# Reading a nanobody interface through its substitutions

The starting design is a 125-residue nanobody that sets its three CDR loops against a zinc-finger domain-containing protein from Eubacteriales. All structures and outcomes here come from computation, not from experiment.

Target sequence: MGKTFCRRCLMDEVLGEAEYVHMKEYISAIDDYIKTSEEEYEKRLSICKECDSLINGMCKLCGCFVEIRAAVKTNYCPNKNKYW

Starting nanobody: QVQLQESGGGLVQPGGSLRLSCAASGLPFILLAMGWFRQAPGKEREFVAMIGASGDVTDYADSVKGRFTISRDNGKNTVYLQMDSLKPEDTAVYYCAASVDNGNDPRSERAYSSWGQGTQVTVSS

In silico complex, binder last:
Amino acid sequence: MGKTFCRRCLMDEVLGEAEYVHMKEYISAIDDYIKTSEEEYEKRLSICKECDSLINGMCKLCGCFVEIRAAVKTNYCPNKNKYW
Amino acid sequence: QVQLQESGGGLVQPGGSLRLSCAASGLPFILLAMGWFRQAPGKEREFVAMIGASGDVTDYADSVKGRFTISRDNGKNTVYLQMDSLKPEDTAVYYCAASVDNGNDPRSERAYSSWGQGTQVTVSS
Repeated sequence: MGKTFCRRCLMDEVLGEAEYVHMKEYISAIDDYIKTSEEEYEKRLSICKECDSLINGMCKLCGCFVEIRAAVKTNYCPNKNKYW
Repeated sequence: QVQLQESGGGLVQPGGSLRLSCAASGLPFILLAMGWFRQAPGKEREFVAMIGASGDVTDYADSVKGRFTISRDNGKNTVYLQMDSLKPEDTAVYYCAASVDNGNDPRSERAYSSWGQGTQVTVSS
């Protein structure tokens, strides 16, 4: 029996190919002045990959994919502790 | 662009029930967080309910908690609002909304980038 949940998976491991392509295109198209810098984006994602709230690429607190949410620089972690 | 189409509105007696539907297209539905808002005549549009892309995260305005239920069917690319125990003050145009990132405040209209045209719900004896 395969895994029911993946705690460290991101979108490339949980989405079908078509959904993943659409998502990558969406992130790529975010306006540069609202898009998170590459350095900060990598930092945000490394925090989410270690977080107990990550399940199947999504944060269980907000119910959205962390790769999308982290890509908008004015967004912040939904945890009350604001890990990022 | 995400396209949204609401249906299921109508006239119902107080205490009655309706189920609203909102079909989404343009982006894969599994990526979308969905919300319902409503606007009564002469009032500002207000938050009703939201459901996250995962389907596990929901939130409701205090005025509808326990009476309304938001749900989604990813096989039909559709979000639903089941409205039970309807009251005259629920009379409004109901709007479906979609977002991919939820913003920082999913109760705010600003969190949603795509909107339907609205469907009228009238609760009257």

Numbering is sequential along each chain, not by an antibody scheme. In CDR1, Pro28 rests on the target's helical Glu19 and His22, Ile30 on target Leu15, and Leu31 on target Leu15, Met23 and Phe65. In CDR2, Ala53 and Ser54 form backbone hydrogen bonds with Gly63 in a target loop, with Val57 packed alongside. CDR3 lays Val100 on target Tyr26 and Ile68, while residues 101 to 104 make mostly polar contacts.

Every substitution is in the nanobody, and each round is built on and compared with the best design so far.

## Round 1

Q: What does D101E do in CDR3?

A: It is predicted to be tolerated, with no gain, and is not kept. The backbone hydrogen bond from Asp101 to target Arg69 gives way to packing of the longer glutamate on target Ile68 and Val72, apparently an even trade.

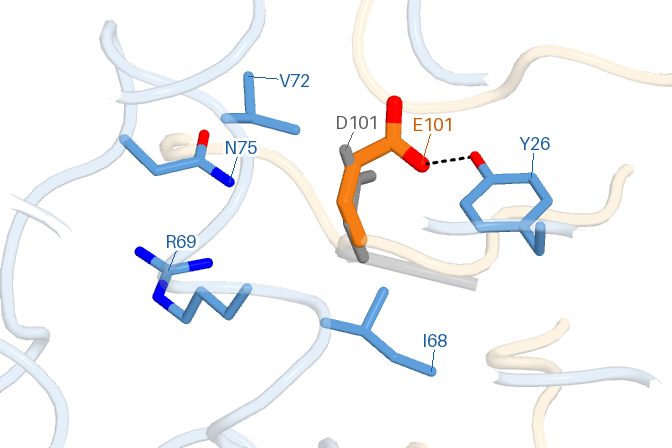
D101E near target Ile68, Arg69 and Val72, with the old side chain gray, the new one orange and target residues blue. Here and below, any dashes link polar atoms that lie close in one sampled model; the text goes by what most predictions agree on, which may be fewer bonds.

## Round 2

Q: How do V57W in CDR2 and N104Y in CDR3 fare together?

A: They are predicted to be very damaging and are dropped. Val57 packs on target Cys62 and Gly63, while Asn104 hydrogen-bonds to target Arg69 and the backbone of Thr74 and Tyr76. The variant cannot be placed reliably, and either large ring could be responsible.

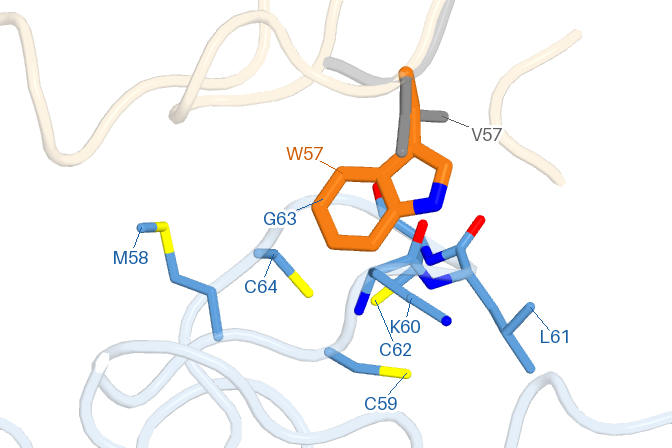
V57W near target Cys62 and Gly63, with the variant laid onto the earlier design's pose.

## Round 3

Q: What if N104Y is paired with L27K in CDR1?

A: This pair is far inferior by the score and is also discarded. No dependable pose emerges. Since Leu27 only grazes target His22, suspicion falls on the loss of the well-connected Asn104, though neither change is isolated.

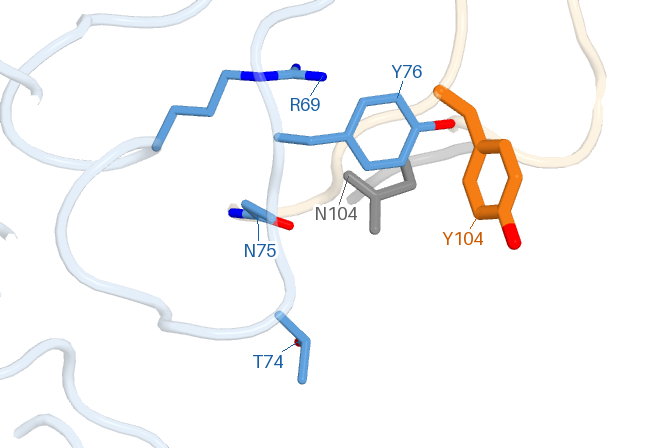
N104Y beside target Arg69, Thr74, Asn75 and Tyr76.

## Round 4

Q: What is the effect of N104G alone?

A: It is predicted to weaken binding, so Asn104 stays. Glycine has no amide side chain to offer the target's Arg69 and backbone, and nothing to pack on target Tyr76. The pose becomes uncertain with no bulk added, suggesting that asparagine itself helps anchor CDR3.

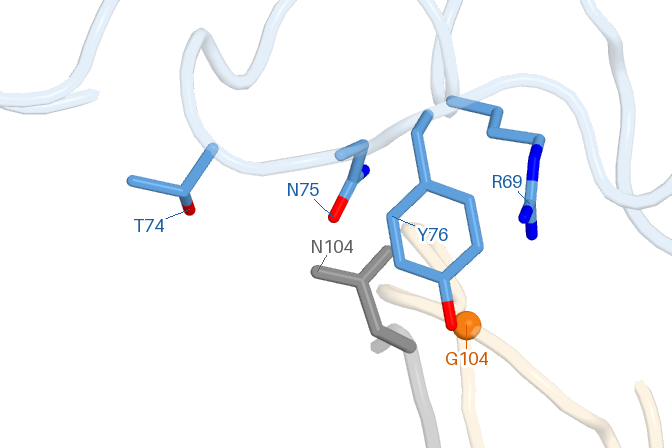
N104G beside target Arg69, Thr74, Asn75 and Tyr76.

## Round 5

Q: How does G52A in CDR2 compare?

A: It is superior by the score and gives the best design so far. Gly52 only brushes target Cys62 and Gly63, whereas alanine packs on Gly63. Its methyl group probably fills a small gap against the exposed target backbone, and may also steady CDR2.

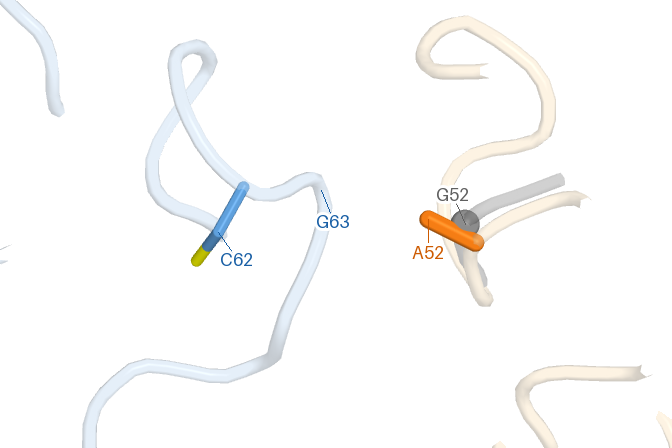
G52A next to target Cys62 and Gly63.

## Round 6

Q: What follows from D101N with N104F in CDR3?

A: Predicted binding weakens sharply, and neither is kept. In the Ala52 design, Asp101 hydrogen-bonds to target Asn75. The variant has no trustworthy pose. Phenylalanine cannot reproduce the side-chain hydrogen bonds of Asn104, a likely cause, although D101N may contribute.

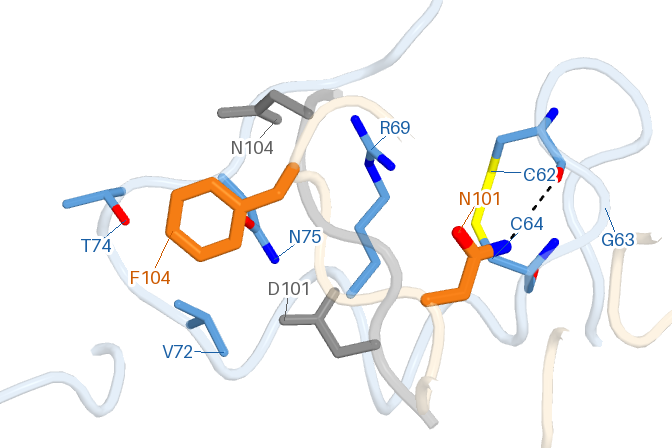
D101N and N104F with target residues including Arg69, Thr74 and Asn75.

## Round 7

Q: What does S54T do in CDR2?

A: It is predicted to be highly damaging, and Ser54 remains. Both residues pack on target Met58 and Gly63 and make the backbone hydrogen bond to Gly63, so the contacts do not explain the loss.

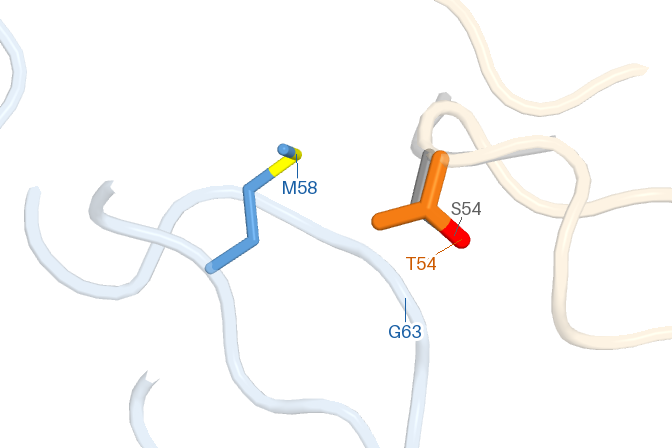
S54T against target Met58 and Gly63.

## Round 8

Q: How does A52Y fare?

A: It is much inferior by the score, leaving Ala52 in place. Tyrosine packs on target Cys62 as well as Gly63, and Leu27 gains contact with target Tyr26. However, Ser54 loses its hydrogen bond and packing with target Gly63, and Val57 leaves target Cys62. The ring seems to pry CDR2 away.

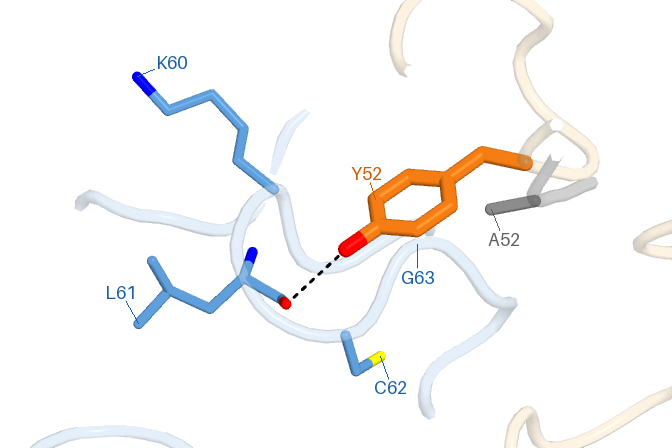
A52Y near target Lys60, Leu61, Cys62 and Gly63.

## Round 9

Q: What about A52I in CDR2 with G103W in CDR3?

A: The combination is predicted to weaken binding greatly and is set aside. Ala52 sits against target Gly63, and the backbone of Gly103 hydrogen-bonds to target Arg69. With both enlarged, the pose is unreliable. Crowding at either site is plausible.

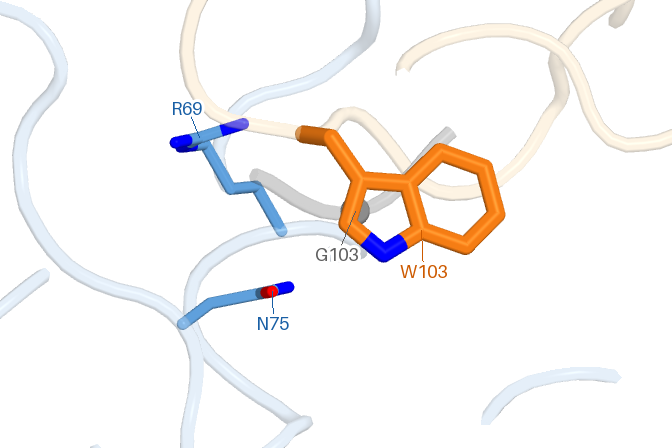
G103W beside target Arg69 and Asn75.

## Round 10

Q: What does D101T change?

A: The score hardly moves, and Asp101 is retained. Threonine trades the hydrogen bond to target Asn75 for packing on target Val72, while the backbone bond to target Arg69 shifts from Gly103 to Asn102. As with glutamate, the loop appears able to compensate.

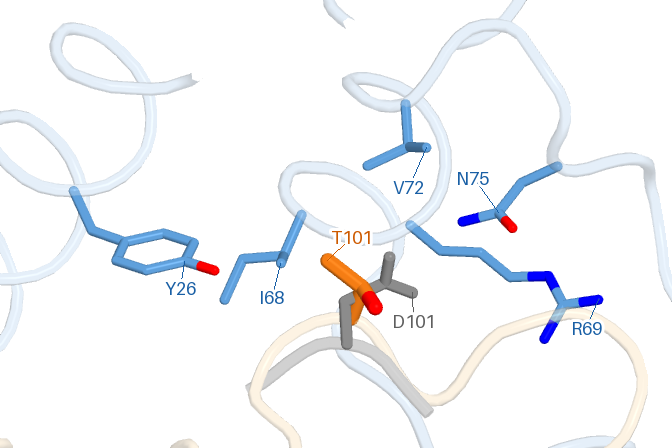
D101T near target Arg69, Val72 and Asn75.

## Round 11

Q: What is the effect of S54I?

A: Heavy damage is predicted, and it is not adopted. Isoleucine still packs on target Met58 but loses both contacts with target Gly63, and Val57 slips off target Cys62. Like threonine, it branches at the beta carbon, which may suit this close backbone approach poorly.

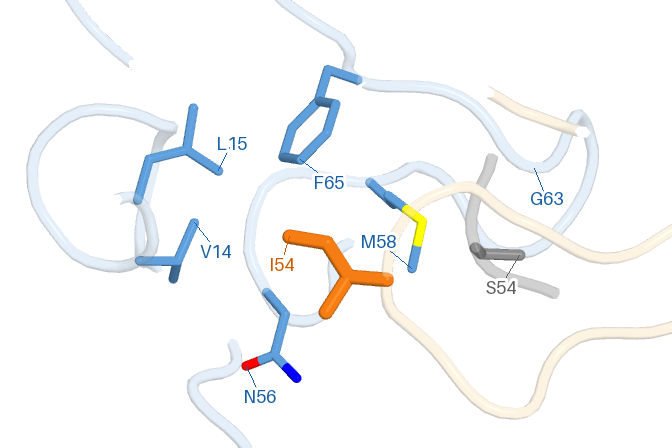
S54I among target residues including Met58, Gly63 and Phe65.

## Round 12

Q: How do P28Q in CDR1 and A52S in CDR2 fare?

A: They are far inferior by the score, and both are dropped. Pro28 packs on target Glu19 and His22, and Ala52 on target Gly63, but the variant's placement is uncertain. Losing proline's rigidity or putting a hydroxyl in a snug site could each matter.

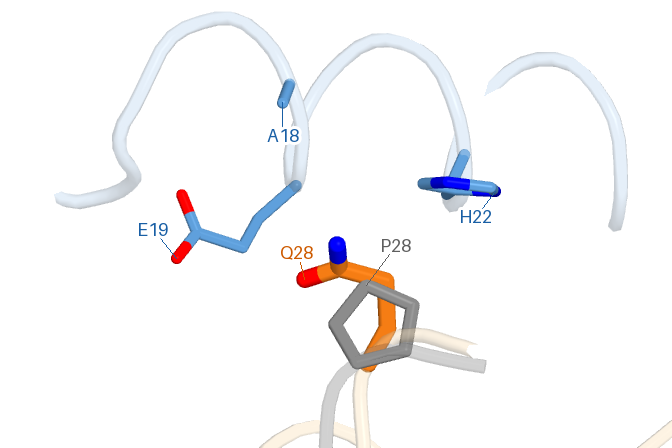
P28Q near target Ala18, Glu19 and His22, with the variant laid onto the earlier design's pose.

## Round 13

Q: What does N102Y do in CDR3?

A: It is predicted to strengthen binding and joins Ala52 in the best design so far. In the preceding model, Asn102 merely skims target Cys62, Cys64 and Arg69. Tyrosine packs on both cysteines and hydrogen-bonds to the backbone of Cys62, so its broad ring and polar tip both seem useful.

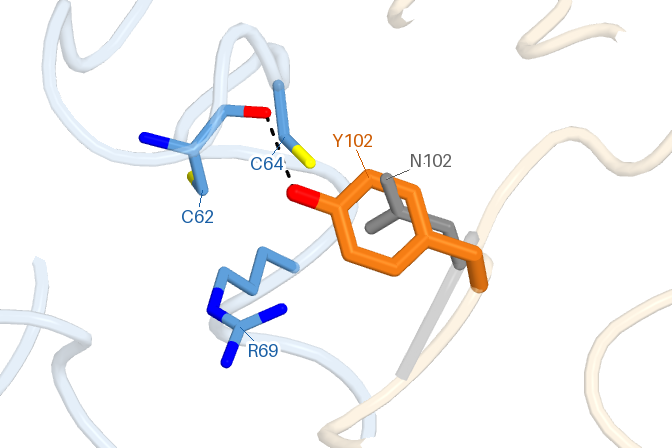
N102Y beside target Cys62, Cys64 and Arg69.

## Round 14

Q: How does S113E in CDR3 compare?

A: It is predicted to be tolerated, without benefit, and is not carried forward. Ser113 has no consistent target contact, while glutamate reaches target Tyr26 with a hydrogen bond. Such a peripheral bond may only replace one made with water.

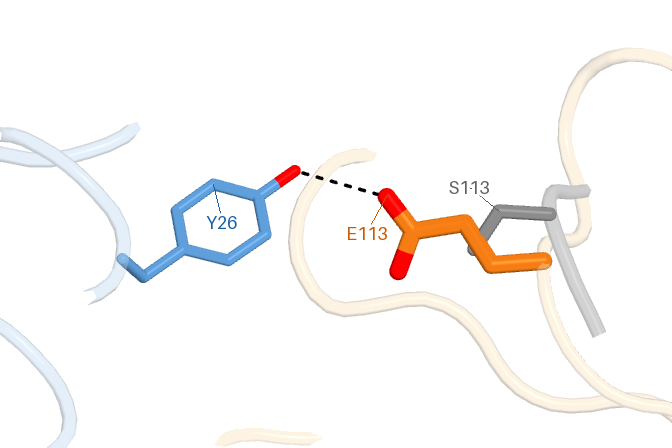
S113E with target Tyr26.

## Round 15

Q: What is the effect of S54M?

A: The variant is about level by the score, so Ser54 stays. Methionine preserves the packing on target Met58 and Gly63 and the backbone hydrogen bond, and adds contact with target Lys60. It is long but unbranched, which supports branching over size as the difficulty with threonine and isoleucine, although those were tested before Tyr102 arrived.

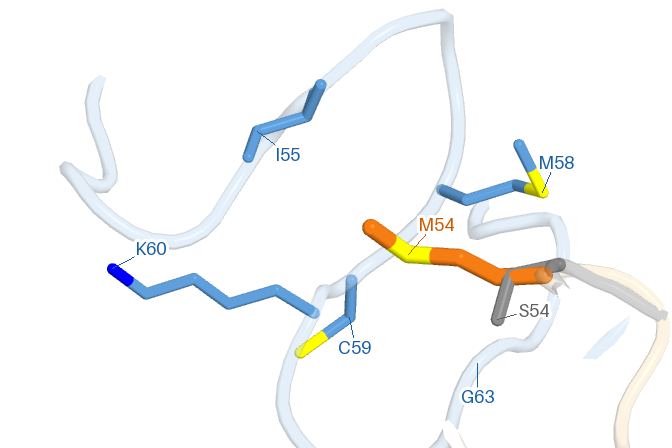
S54M near target Met58, Lys60 and Gly63.

## Round 16

Q: What happens with Y102F and N104H together?

A: They are predicted to be severely damaging, and neither is kept. Phenylalanine, lacking the hydroxyl, stays on target Cys64 but loses its bond and packing with Cys62. His104 holds no stable target contact, and Val57 leaves target Gly63. Two polar attachments vanish at once, so the cost cannot be apportioned.

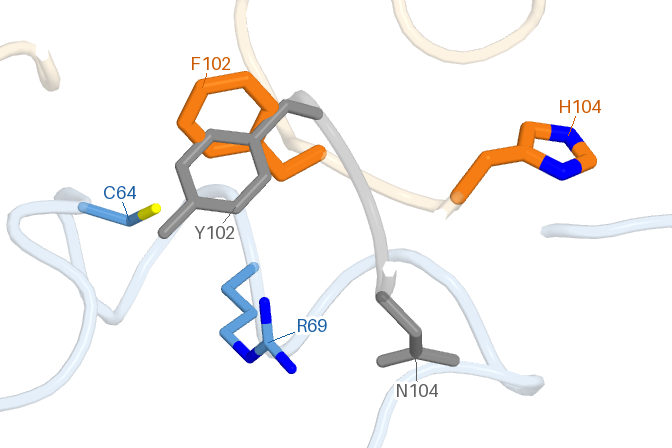
N104H and Y102F near target Cys64 and Arg69, with the old binder laid onto the new pose.

## Round 17

Q: How do L27F in CDR1 and V100P in CDR3 fare?

A: The pair is predicted to be advantageous, and both enter the best design so far. Leu27, by now packed on target His22, becomes a phenylalanine packed on target Tyr26. Pro100 keeps valine's contacts with target Tyr26 and Ile68, and Leu31 regains target Leu15. Aromatic packing, a stiffer CDR3 or both may account for the gain.

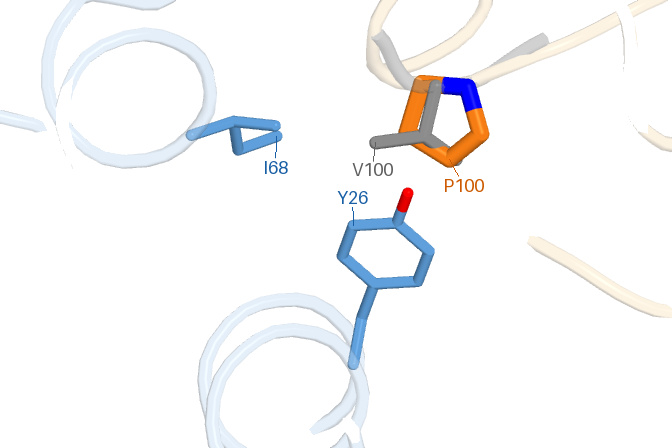
V100P against target Tyr26 and Ile68.

## Round 18

Q: What does Y102R do?

A: It is inferior by the score, and Tyr102 stays. Arginine packs on target Cys64 but gives up Cys62 and brings a positive charge close to target Arg69. Asp101 gains contacts with that arginine and Asn104 packs on target Asn75, yet these apparently cannot offset the lost bond and likely repulsion.

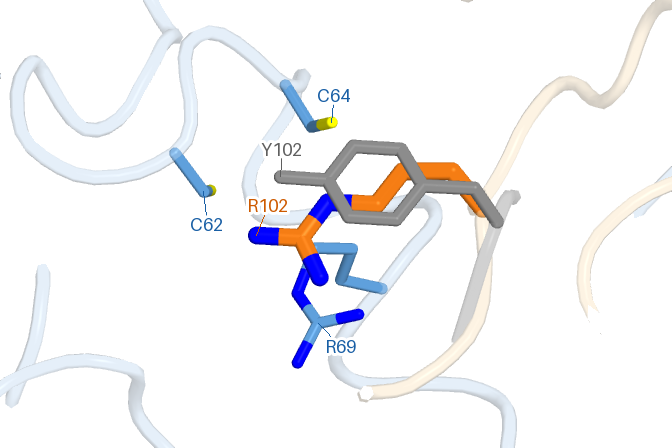
Y102R beside target Cys62, Cys64 and Arg69.

## The final design

The best design overall comes from round 17 and carries L27F, G52A, V100P and N102Y. It is far superior to the start by the score, and its interface is predicted with confidence.

Final nanobody: QVQLQESGGGLVQPGGSLRLSCAASGFPFILLAMGWFRQAPGKEREFVAMIAASGDVTDYADSVKGRFTISRDNGKNTVYLQMDSLKPEDTAVYYCAASPDYGNDPRSERAYSSWGQGTQVTVSS

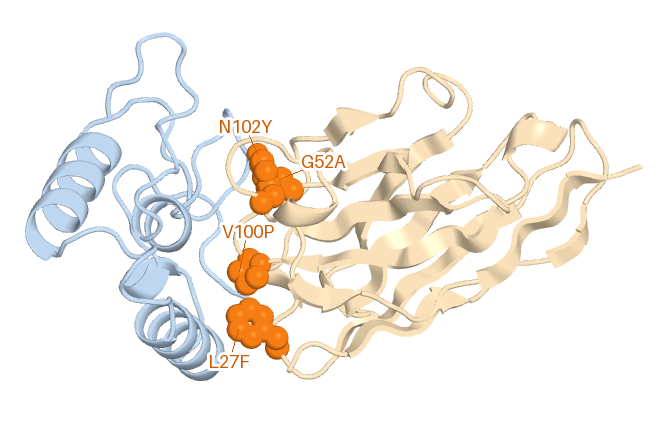
The final complex, with the target pale blue, the nanobody pale orange and side chains that differ from the start as orange spheres.

## What this target wants

Along the target's helices, the predictions favor nonpolar packing: Pro28 on target Glu19 and His22, Leu31 on target Met23 and the neighboring Leu15 and Phe65, and Phe27 with Pro100 around target Tyr26, the last two supported only as a pair.

At the target's Gly63 loop, they favor a close fit that preserves the backbone hydrogen bonds of Ala53 and Ser54. Alanine suits position 52 better than glycine or tyrosine, and position 54 takes unbranched serine or methionine.

In CDR3, they favor tyrosine at 102, against target Cys62 and Cys64, and asparagine at 104, linking target Arg69 with the backbone of Thr74 and Tyr76. Every variant lacking Asn104 fares worse, though only glycine is tested alone. Positions 101 and 113 accept the changes tried without gain.

The predictions argue against bulk at 52, beta-branching at 54, positive charge at 102 and replacing Asn104.